Designing an antibody Fv against a Bacteroidota peroxiredoxin

The target was a peroxiredoxin from Bacteroidota: MAKLTIGLSSGSIDKLTGAGVMMTGAAADDYEIEVYVLLTAARAFIKGNETLTDSVVEYPAHREYMIDKLNELNTPSWYEFFEQAKEFTDVKIYICSLAGKLWGGEKKEDFVDIVDGLCGIGQYLDAANEADLHINI

The starting Fv, with each chain numbered sequentially: VH: QVQLVQSGAEVKKPGSSVKVSCKASGYIGKLNYIHWVRQAPGQGLEWIGVIDINSGMTAYNQKFKGRATITADKSTSTAYMELSSLRSEDTAVYYCARGLRIGGHLVRYFAVWGQGTLVTVSS VL: QIQLTQSPSSLSASVGDRVTITCSASSSLNYIYWYQQKPGKAPKAWIYKTSNLQSGVPSRFSGSGSGTDYTLTISSLQPEDFATYYCQQEDKVPRTFGGGTKVEIK

Backbone model:
């Protein structure tokens, strides 16, 4: 089974949705997936923050347009894409400890239910080196 | 609200195939995962696979890969499970099942079950 | 795949007894899920995410555990609790169930 490792460096809707699409595509092709949530991305994984729509990296003046268009297209939210990947293949989602602490998360229980645990940066680097495919987004 | 209604009981000969249907009614939402689980007489529960009705995406228990085919018809919100090359040990009740959303999040368990479809394989 | 071992496989108890069923996993899980099944009927969702009771489940039921070891407890057994109880994991594909624990009323 091929392995995809994703480093998530952004918690904005556009980046998280892109990661979700990649994860769903990889799940359809029988990849195992490990996701490493880095620094600013960890904000989105704090319980309750998964519903925030306050940030888009590209074209910030088009944030509401993008949200409206994704809804018109009946596109799953980024969180729903992550849930889907976990339903259809083996997915592990880790919060890097410094990233979690930056946003007030210190234990797995402080994060949304799809989070599998906490990690140090060394675990991410090892996973990236061992992966068949590594993407940072 | 959500109900899962399955097709009726079937009697099959060894070597033939069976196709069981599962129609979802009520509100379903954007993501519609239907799981298939079987139970041989007097035995425990065994997961066969899952389909997203809307996308057609599937995953299978490796034990059934090559014999089980799970499909869907989005327009009727119906999932199908076909099992080929039937043997007597495939005699079981076949269930479809799905999860629910609680607080907007998918809780990944089988909250709703169909009534079951008895498939009997005998010569 | 993850094996789930339930213990005991069957038990007989009197109305009012405290009953404990265990589920042991071959590897660490985030959560366990429990189902009740009566003869001739489909399973019913009973406990989700280790300790949360499904709507309509009596408060005499509770779930607990972490890691590899989980329990379902009935604090005061009632006649309607006669059933088989299954645990289930959602951590890995394929999803797997425990072998079941049959609860019989003396």
């Amino acid at each position: 089974m091929a392995k995809l490792t994703i480093g998530l460096s952004s918690g904005s809707i556009d980046k998280l949705t892109g990661a979700g699409v990649m994860m769903t595509g990889a799940a359809a092709d029988d990849y195992e997936i490990e996701v490493y949530v880095l620094l600013t991305a960890a904000r989105a994984f704090i319980k309750g923050n998964e519903t925030l729509t306050d940030s888009v990296v590209e074209y910030p003046a088009h944030r509401e347009y993008m949200i409206d268009k994704l809804n018109e297209l009946n596109t799953p939210s980024w969180y729903e894409f992550f849930e889907q990947a976990k339903e259809f293949t083996d997915v592990k989602i880790y919060i890097c400890s410094l990233a979690g602490k930056l946003w007030g998360g210190e234990k797995k229980e402080d994060f949304v239910d799809i989070v599998d645990g906490l990690c140090g940066i060394g675990q991410y680097l090892d996973a990236a080196n061992e992966a068949d495919l590594h993407i940072n987004i | 609200q959500v109900q899962l209604v399955q097709s009726g009981a079937e009697v099959k000969k060894p070597g033939s195939s069976v196709k069981v249907s599962c129609k979802a009614s009520g509100y379903i939402g954007k993501l519609n995962y239907i799981h298939w689980v079987r139970q041989a007489p007097g035995q425990g529960l065994e997961w066969i696979g899952v389909i997203d009705i809307n996308s057609g995406m599937t995953a299978y228990n490796q034990k059934f890969k090559g014999r089980a085919t799970i499909t869907a018809d989005k327009s009727t919100s119906t999932a199908y499970m076909e099992l080929s090359s039937l043997r007597s040990e495939d005699t079981a009740v076949y269930y479809c099942a799905r999860g629910l959303r609680i607080g907007g999040h998918l809780v990944r368990y089988f909250a709703v079950w169909g009534q079951g479809t008895l498939v009997t394989v005998s010569s | 795949q993850i094996q789930l071992t339930q213990s005991p496989s069957s038990l007989s108890a009197s109305v009012g007894d405290r009953v404990t069923i265990t589920c042991s996993a071959s590897s660490s899980l985030n959560y366990i899920y429990w189902y009740q099944q009566k003869p001739g009927k489909a399973p019913k969702a009973w406990i989700y995410k280790t300790s949360n009771l499904q709507s309509g489940v009596p408060s005499r039921f509770s779930g607990s555990g972490s890691g590899t070891d989980y329990t379902l407890t009935i604090s005061s057994l009632q006649p309607e609790d006669f059933a088989t109880y299954y645990c289930q994991q959602e951590d890995k594909v394929p999803r797997t169930f425990g072998g079941g624990t049959k609860v019989e009323i003396k």

All structures and binding outcomes here were predicted by computation, and none was measured.

1. When heavy T58→S and heavy R108→W were introduced into the starting design, the first baseline, predicted binding held about steady. Heavy position 58, in CDR-H2, only grazed target F88 with either residue. In CDR-H3, heavy R108 had hydrogen-bonded to the backbone of target K86 and formed a salt bridge with target E87, whereas tryptophan made no lasting contact. Heavy H35 and Y109 came to rest against E87, which may have offset the loss. Neither replacement was kept.

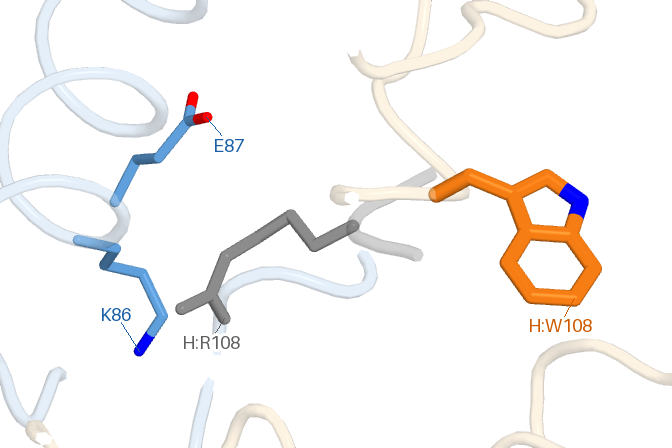
Heavy R108→W beside target K86 and E87, with the old side chain in gray, the new one in orange and target residues in blue. Each close-up shows one of several predicted models, with close polar atoms joined by dashes; a bond that most other predictions lack is treated as absent in the text.

2. The pair heavy Y33→H and heavy D52→Y was predicted to be highly detrimental to binding, relative to the baseline. Heavy Y33 in CDR-H1 had lain against target Q84, E87 and F88, while heavy D52 in CDR-H2 hydrogen-bonded to Q84 and touched F88. The variant could not be placed reliably on the target and was dropped. Shrinking one side chain and enlarging the other may have spoiled the fit around this helix, though either alone could have been responsible.

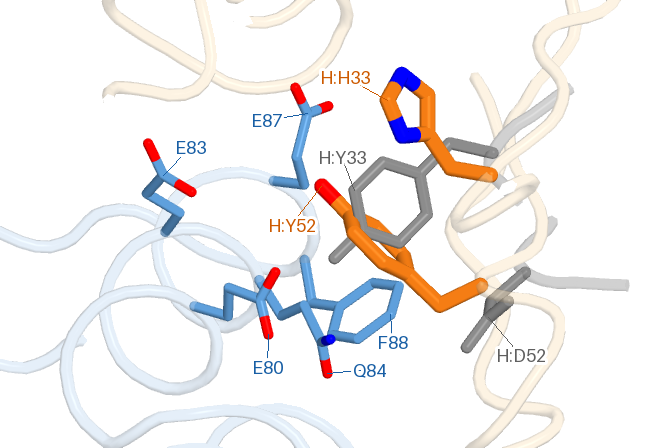
Heavy Y33→H and D52→Y with target E80, E83, Q84, E87 and F88.

3. The variant carrying heavy L31→I roughly matched the baseline in modelled binding. Leucine at this CDR-H1 position sat against target P76 and E80, and isoleucine did the same, as might be expected of an equally large hydrophobic side chain. Neighboring heavy K30 lost its contact with target N74 at no evident cost. The baseline stayed as it was.

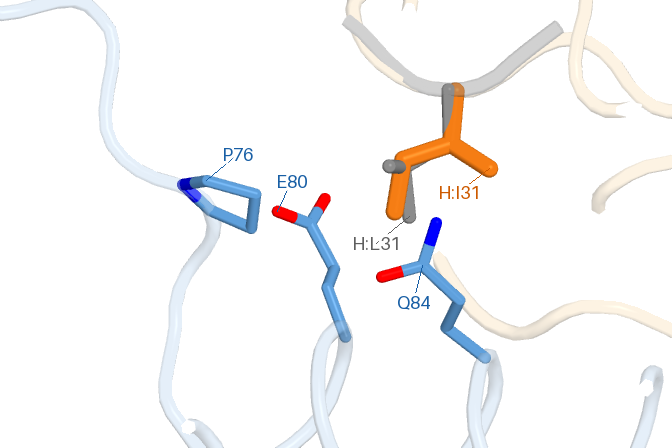
Heavy L31→I near target P76, E80 and Q84.

4. Heavy H105→W and heavy R108→T were evaluated together, and this variant was predicted to bind far more weakly than the baseline. Within CDR-H3, tryptophan kept the histidine's packing against target E50 and Y79 but lost its hydrogen bond to E50. Threonine gave up the arginine's contacts with target K86 and E87. Since losing heavy R108 had been tolerated in variant 1, suspicion fell on heavy W105, although a cost specific to threonine could not be excluded. Both were discarded.

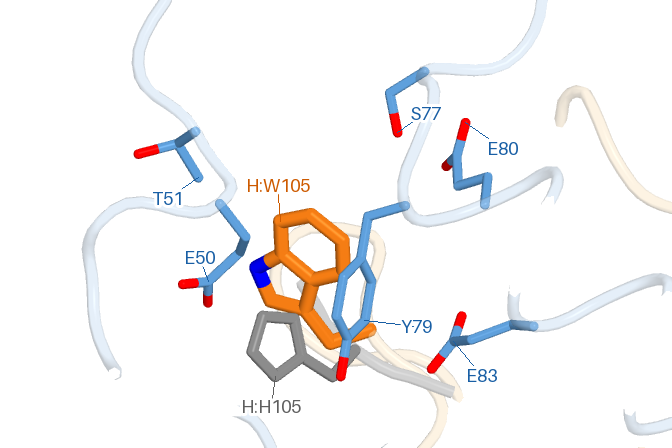
Heavy H105→W among target residues including E50, Y79 and E83.

5. With heavy D52→K introduced into the baseline, predicted binding declined sharply. The aspartate had hydrogen-bonded to target Q84 and rested against target F88, and with lysine no dependable bound arrangement emerged. Together with variant 2, this suggested a site suited to a short hydrogen-bond acceptor, where a long, positive side chain fitted poorly despite the acidic target residues nearby. The aspartate stayed.

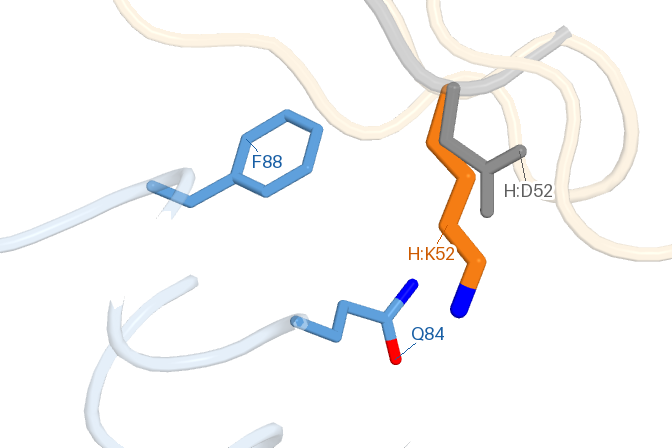
Heavy D52→K near target Q84 and F88, with the variant laid onto the earlier design's pose.

6. Heavy K30→Q was predicted to be about neutral for binding, relative to the baseline. This CDR-H1 lysine had touched target N74 and hydrogen-bonded to the backbone of target T75. Glutamine merely brushed target E80, and heavy L31 lost its own contact with that glutamate. The lysine's hold on the target loop therefore seemed to contribute little. The replacement was not carried forward.

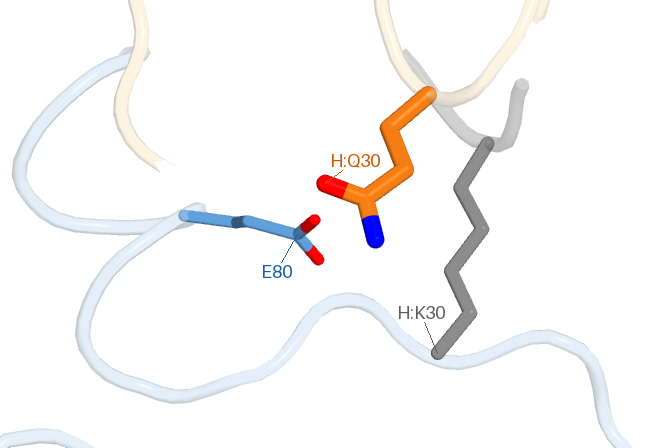
Heavy K30→Q near target E80, with the old binder laid onto the new pose.

7. The variant carrying light R95→L fell far short of the baseline in computed binding. From CDR-L3, the arginine had engaged target E87 through a salt bridge, a hydrogen bond to its backbone and direct packing. Leucine could supply neither polar interaction, a plausible reason why the model found no trustworthy placement for the variant. The baseline kept its arginine.

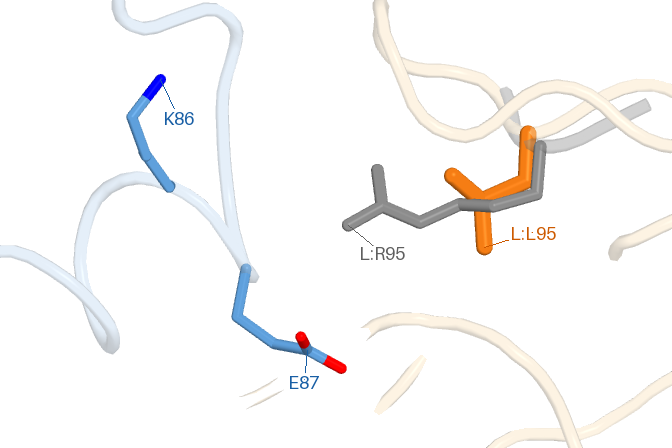
Light R95→L beside target K86 and E87.

8. Light V93→L was evaluated next, and the variant was predicted to bind more strongly than the baseline. Both residues at this CDR-L3 position leaned on target T89 and made a backbone hydrogen bond to target D90. Nearby, light D91 gained a backbone hydrogen bond to target K92. The longer hydrophobic side chain may have seated the loop more snugly against the target. This variant became the baseline.

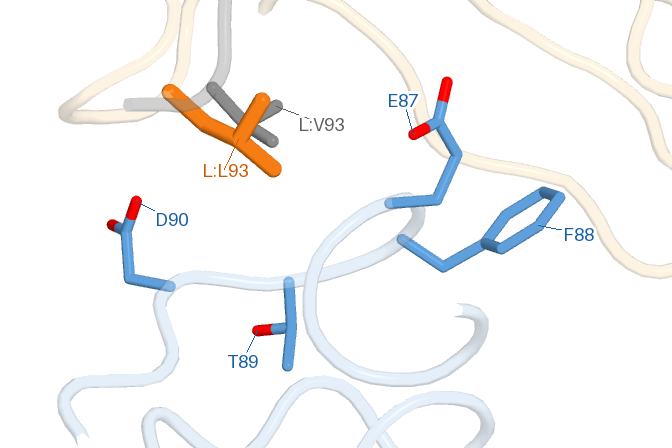
Light V93→L with target E87, F88, T89 and D90.

9. When light R95→S was introduced into the new baseline, predicted binding dropped steeply. Serine made no persistent contact, so the arginine's salt bridge to target E87 and its hydrogen bond to that residue's backbone were both gone. Heavy R108 picked up a salt bridge to E87, apparently without making up the difference. As in variant 7, the position seemed to need arginine's charge and reach, and the replacement was rejected.

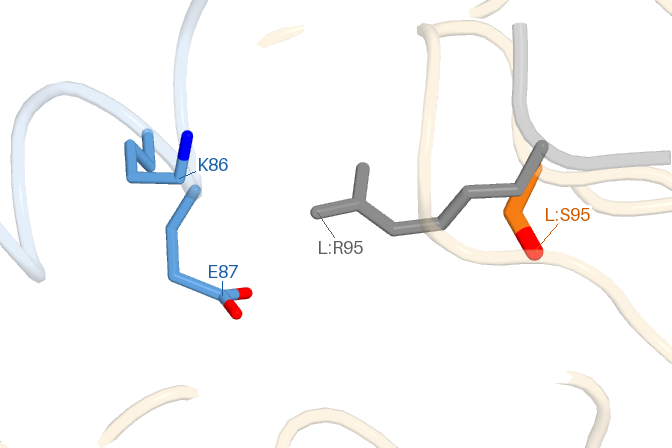
Light R95→S beside target K86 and E87.

10. Light L93→D was predicted to be detrimental to binding, relative to the baseline. The backbone hydrogen bond to target D90 survived, since it required no particular side chain. However, the packing against target T89 disappeared, and the new carboxylate sat close to the negative charge of D90. Lost packing and charge repulsion probably both contributed, and leucine was retained.

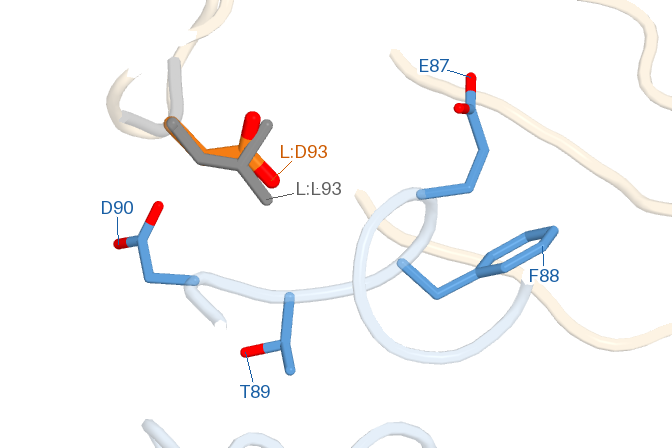
Light L93→D with target E87, F88, T89 and D90.

11. The variant carrying heavy L106→R and light N30→R underperformed the baseline in modelled binding. In CDR-H3, heavy L106 had made a backbone hydrogen bond to target E83, which the arginine only skimmed. In CDR-L1, light N30 had touched target K108 and hydrogen-bonded to target D116, while its replacement bonded to the backbone of target D113. Gains elsewhere, including a salt bridge from heavy R101 to target E80, evidently did not compensate. The cost could not be assigned to either replacement, and neither was kept.

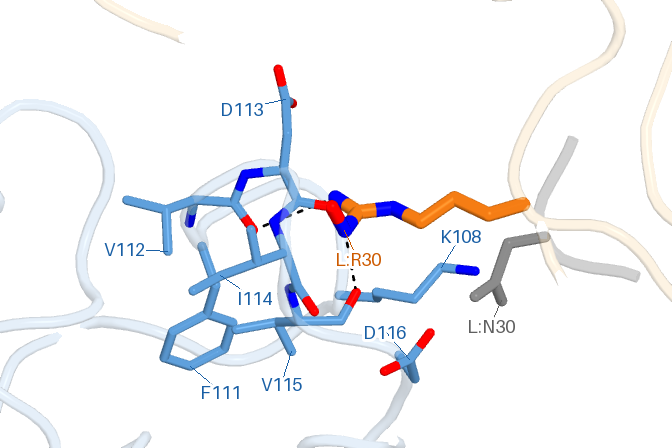
Light N30→R among target residues including K108, D113, V115 and D116.

12. Heavy I28→T and light N30→K were evaluated as a pair, and the variant was predicted to bind more strongly than the baseline. Heavy position 28, in CDR-H1, had no stable target contact before or after. Light K30 traded the asparagine's contacts for hydrogen bonds to the backbone of target D113 and V115, a natural role for an amino group facing loop carbonyls. Heavy K30 and R108 gained salt bridges to target E80 and E87, respectively, although light R95 lost its hydrogen bond to the E87 backbone. The new lysine offered the more direct explanation but was never tested alone. Both replacements entered the baseline.

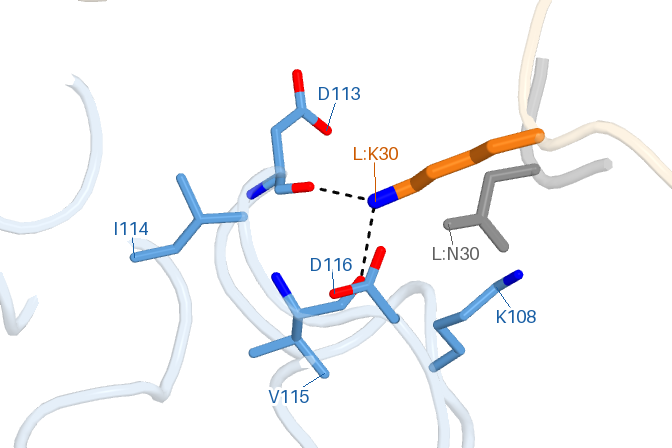
Light N30→K with target K108, D113, I114, V115 and D116.

13. Once heavy M57→W and light K49→R were introduced into the baseline, predicted binding fell a long way. Heavy M57 in CDR-H2 had nestled among target T24, A27, A28, Q84 and F88, and light K49 in CDR-L2 had formed a salt bridge with target D113. No reliable complex was obtained for the variant. Because arginine preserved the charge, the likelier culprit was a rigid indole crowding the space that flexible methionine had filled, but this remained an inference. The pair was set aside.

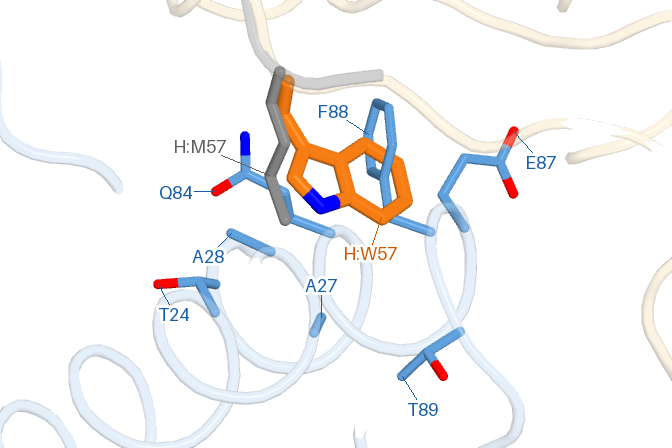
Heavy M57→W near target T24, A27, A28, Q84 and F88, with the variant laid onto the earlier design's pose.

14. Heavy G99→R was predicted to be beneficial for binding, relative to the baseline. Glycine at this CDR-H3 position had made no sustained contact, whereas arginine reached target E87 and formed a salt bridge. Heavy H35, R101 and L106 also settled against target E87, E80 and E83, respectively, while heavy H105 and R108 lost some packing. An additional positive partner for E87 was the most plausible source of the gain. This variant became the baseline.

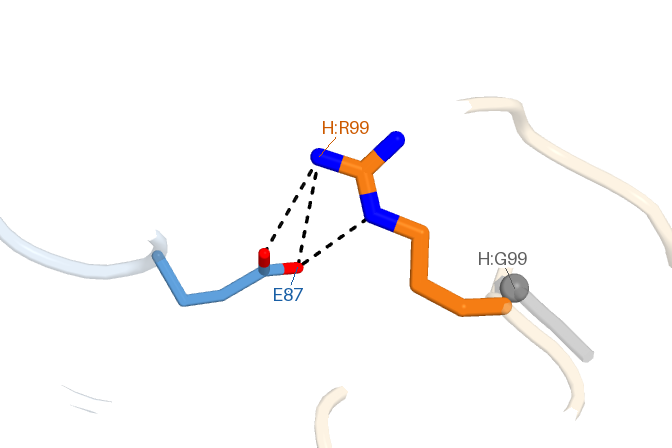
Heavy G99→R beside target E87.

15. The variant carrying heavy A59→I and heavy R99→L trailed the baseline by a wide margin in predicted binding. In CDR-H2, isoleucine contacted target F88 just as alanine had. Leucine still touched target E87 but put a nonpolar group where the salt bridge had been. That exchange probably hurt, and extra bulk beside F88 may have added to the cost, though the two effects were not separated. Neither replacement was kept.

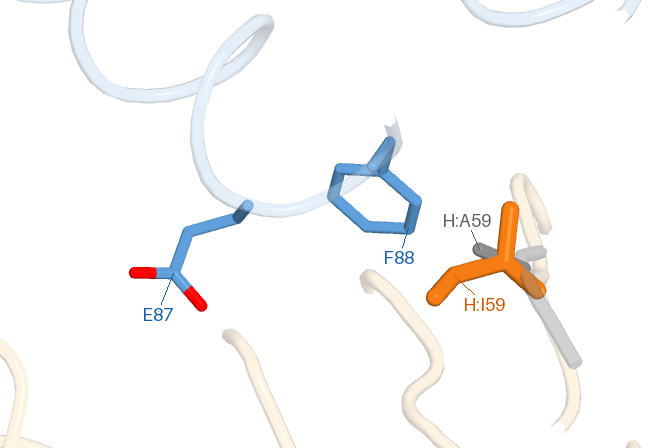
Heavy A59→I beside target E87 and F88.

The best design overall was variant 14, which combined heavy I28→T and G99→R with light N30→K and V93→L. It was predicted to bind far better than the starting Fv.

Its sequence: VH: QVQLVQSGAEVKKPGSSVKVSCKASGYTGKLNYIHWVRQAPGQGLEWIGVIDINSGMTAYNQKFKGRATITADKSTSTAYMELSSLRSEDTAVYYCARRLRIGGHLVRYFAVWGQGTLVTVSS VL: QIQLTQSPSSLSASVGDRVTITCSASSSLKYIYWYQQKPGKAPKAWIYKTSNLQSGVPSRFSGSGSGTDYTLTISSLQPEDFATYYCQQEDKLPRTFGGGTKVEIK

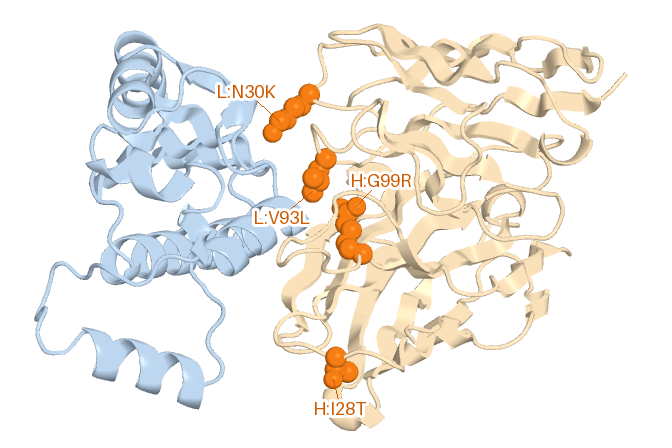
The whole final complex, with the target in pale blue, the binder in pale orange and the side chains that differ from the start as orange spheres.

Above all, the predictions favored long, positive side chains around target E87. Arginine at light 95 and heavy 99 supplied salt bridges there, supported by a hydrogen bond from heavy H35. Placement mattered as well as charge: heavy R108 also reached E87, yet one variant lost it with little predicted effect. The polar contact from heavy K30 to the target loop looked similarly dispensable.

Around target Q84 and F88, the predictions favored keeping the existing fit of aromatic heavy Y33, short and polar heavy D52, flexible heavy M57 and small heavy A59. Of these, only D52 was changed on its own. The case for keeping heavy H105 at target E50 and heavy L106 at target E83 likewise rested on paired replacements. On the light chain, the preferred designs had a hydrophobic leucine at 93 against target T89 and a lysine at 30 donating hydrogen bonds to the backbone of target D113 and V115, the latter tested only alongside heavy T28.

The changes to avoid, by these predictions, were removing light R95, placing an acid at light 93 beside target D90, and probably adding bulk to CDR-H2 where it met target F88.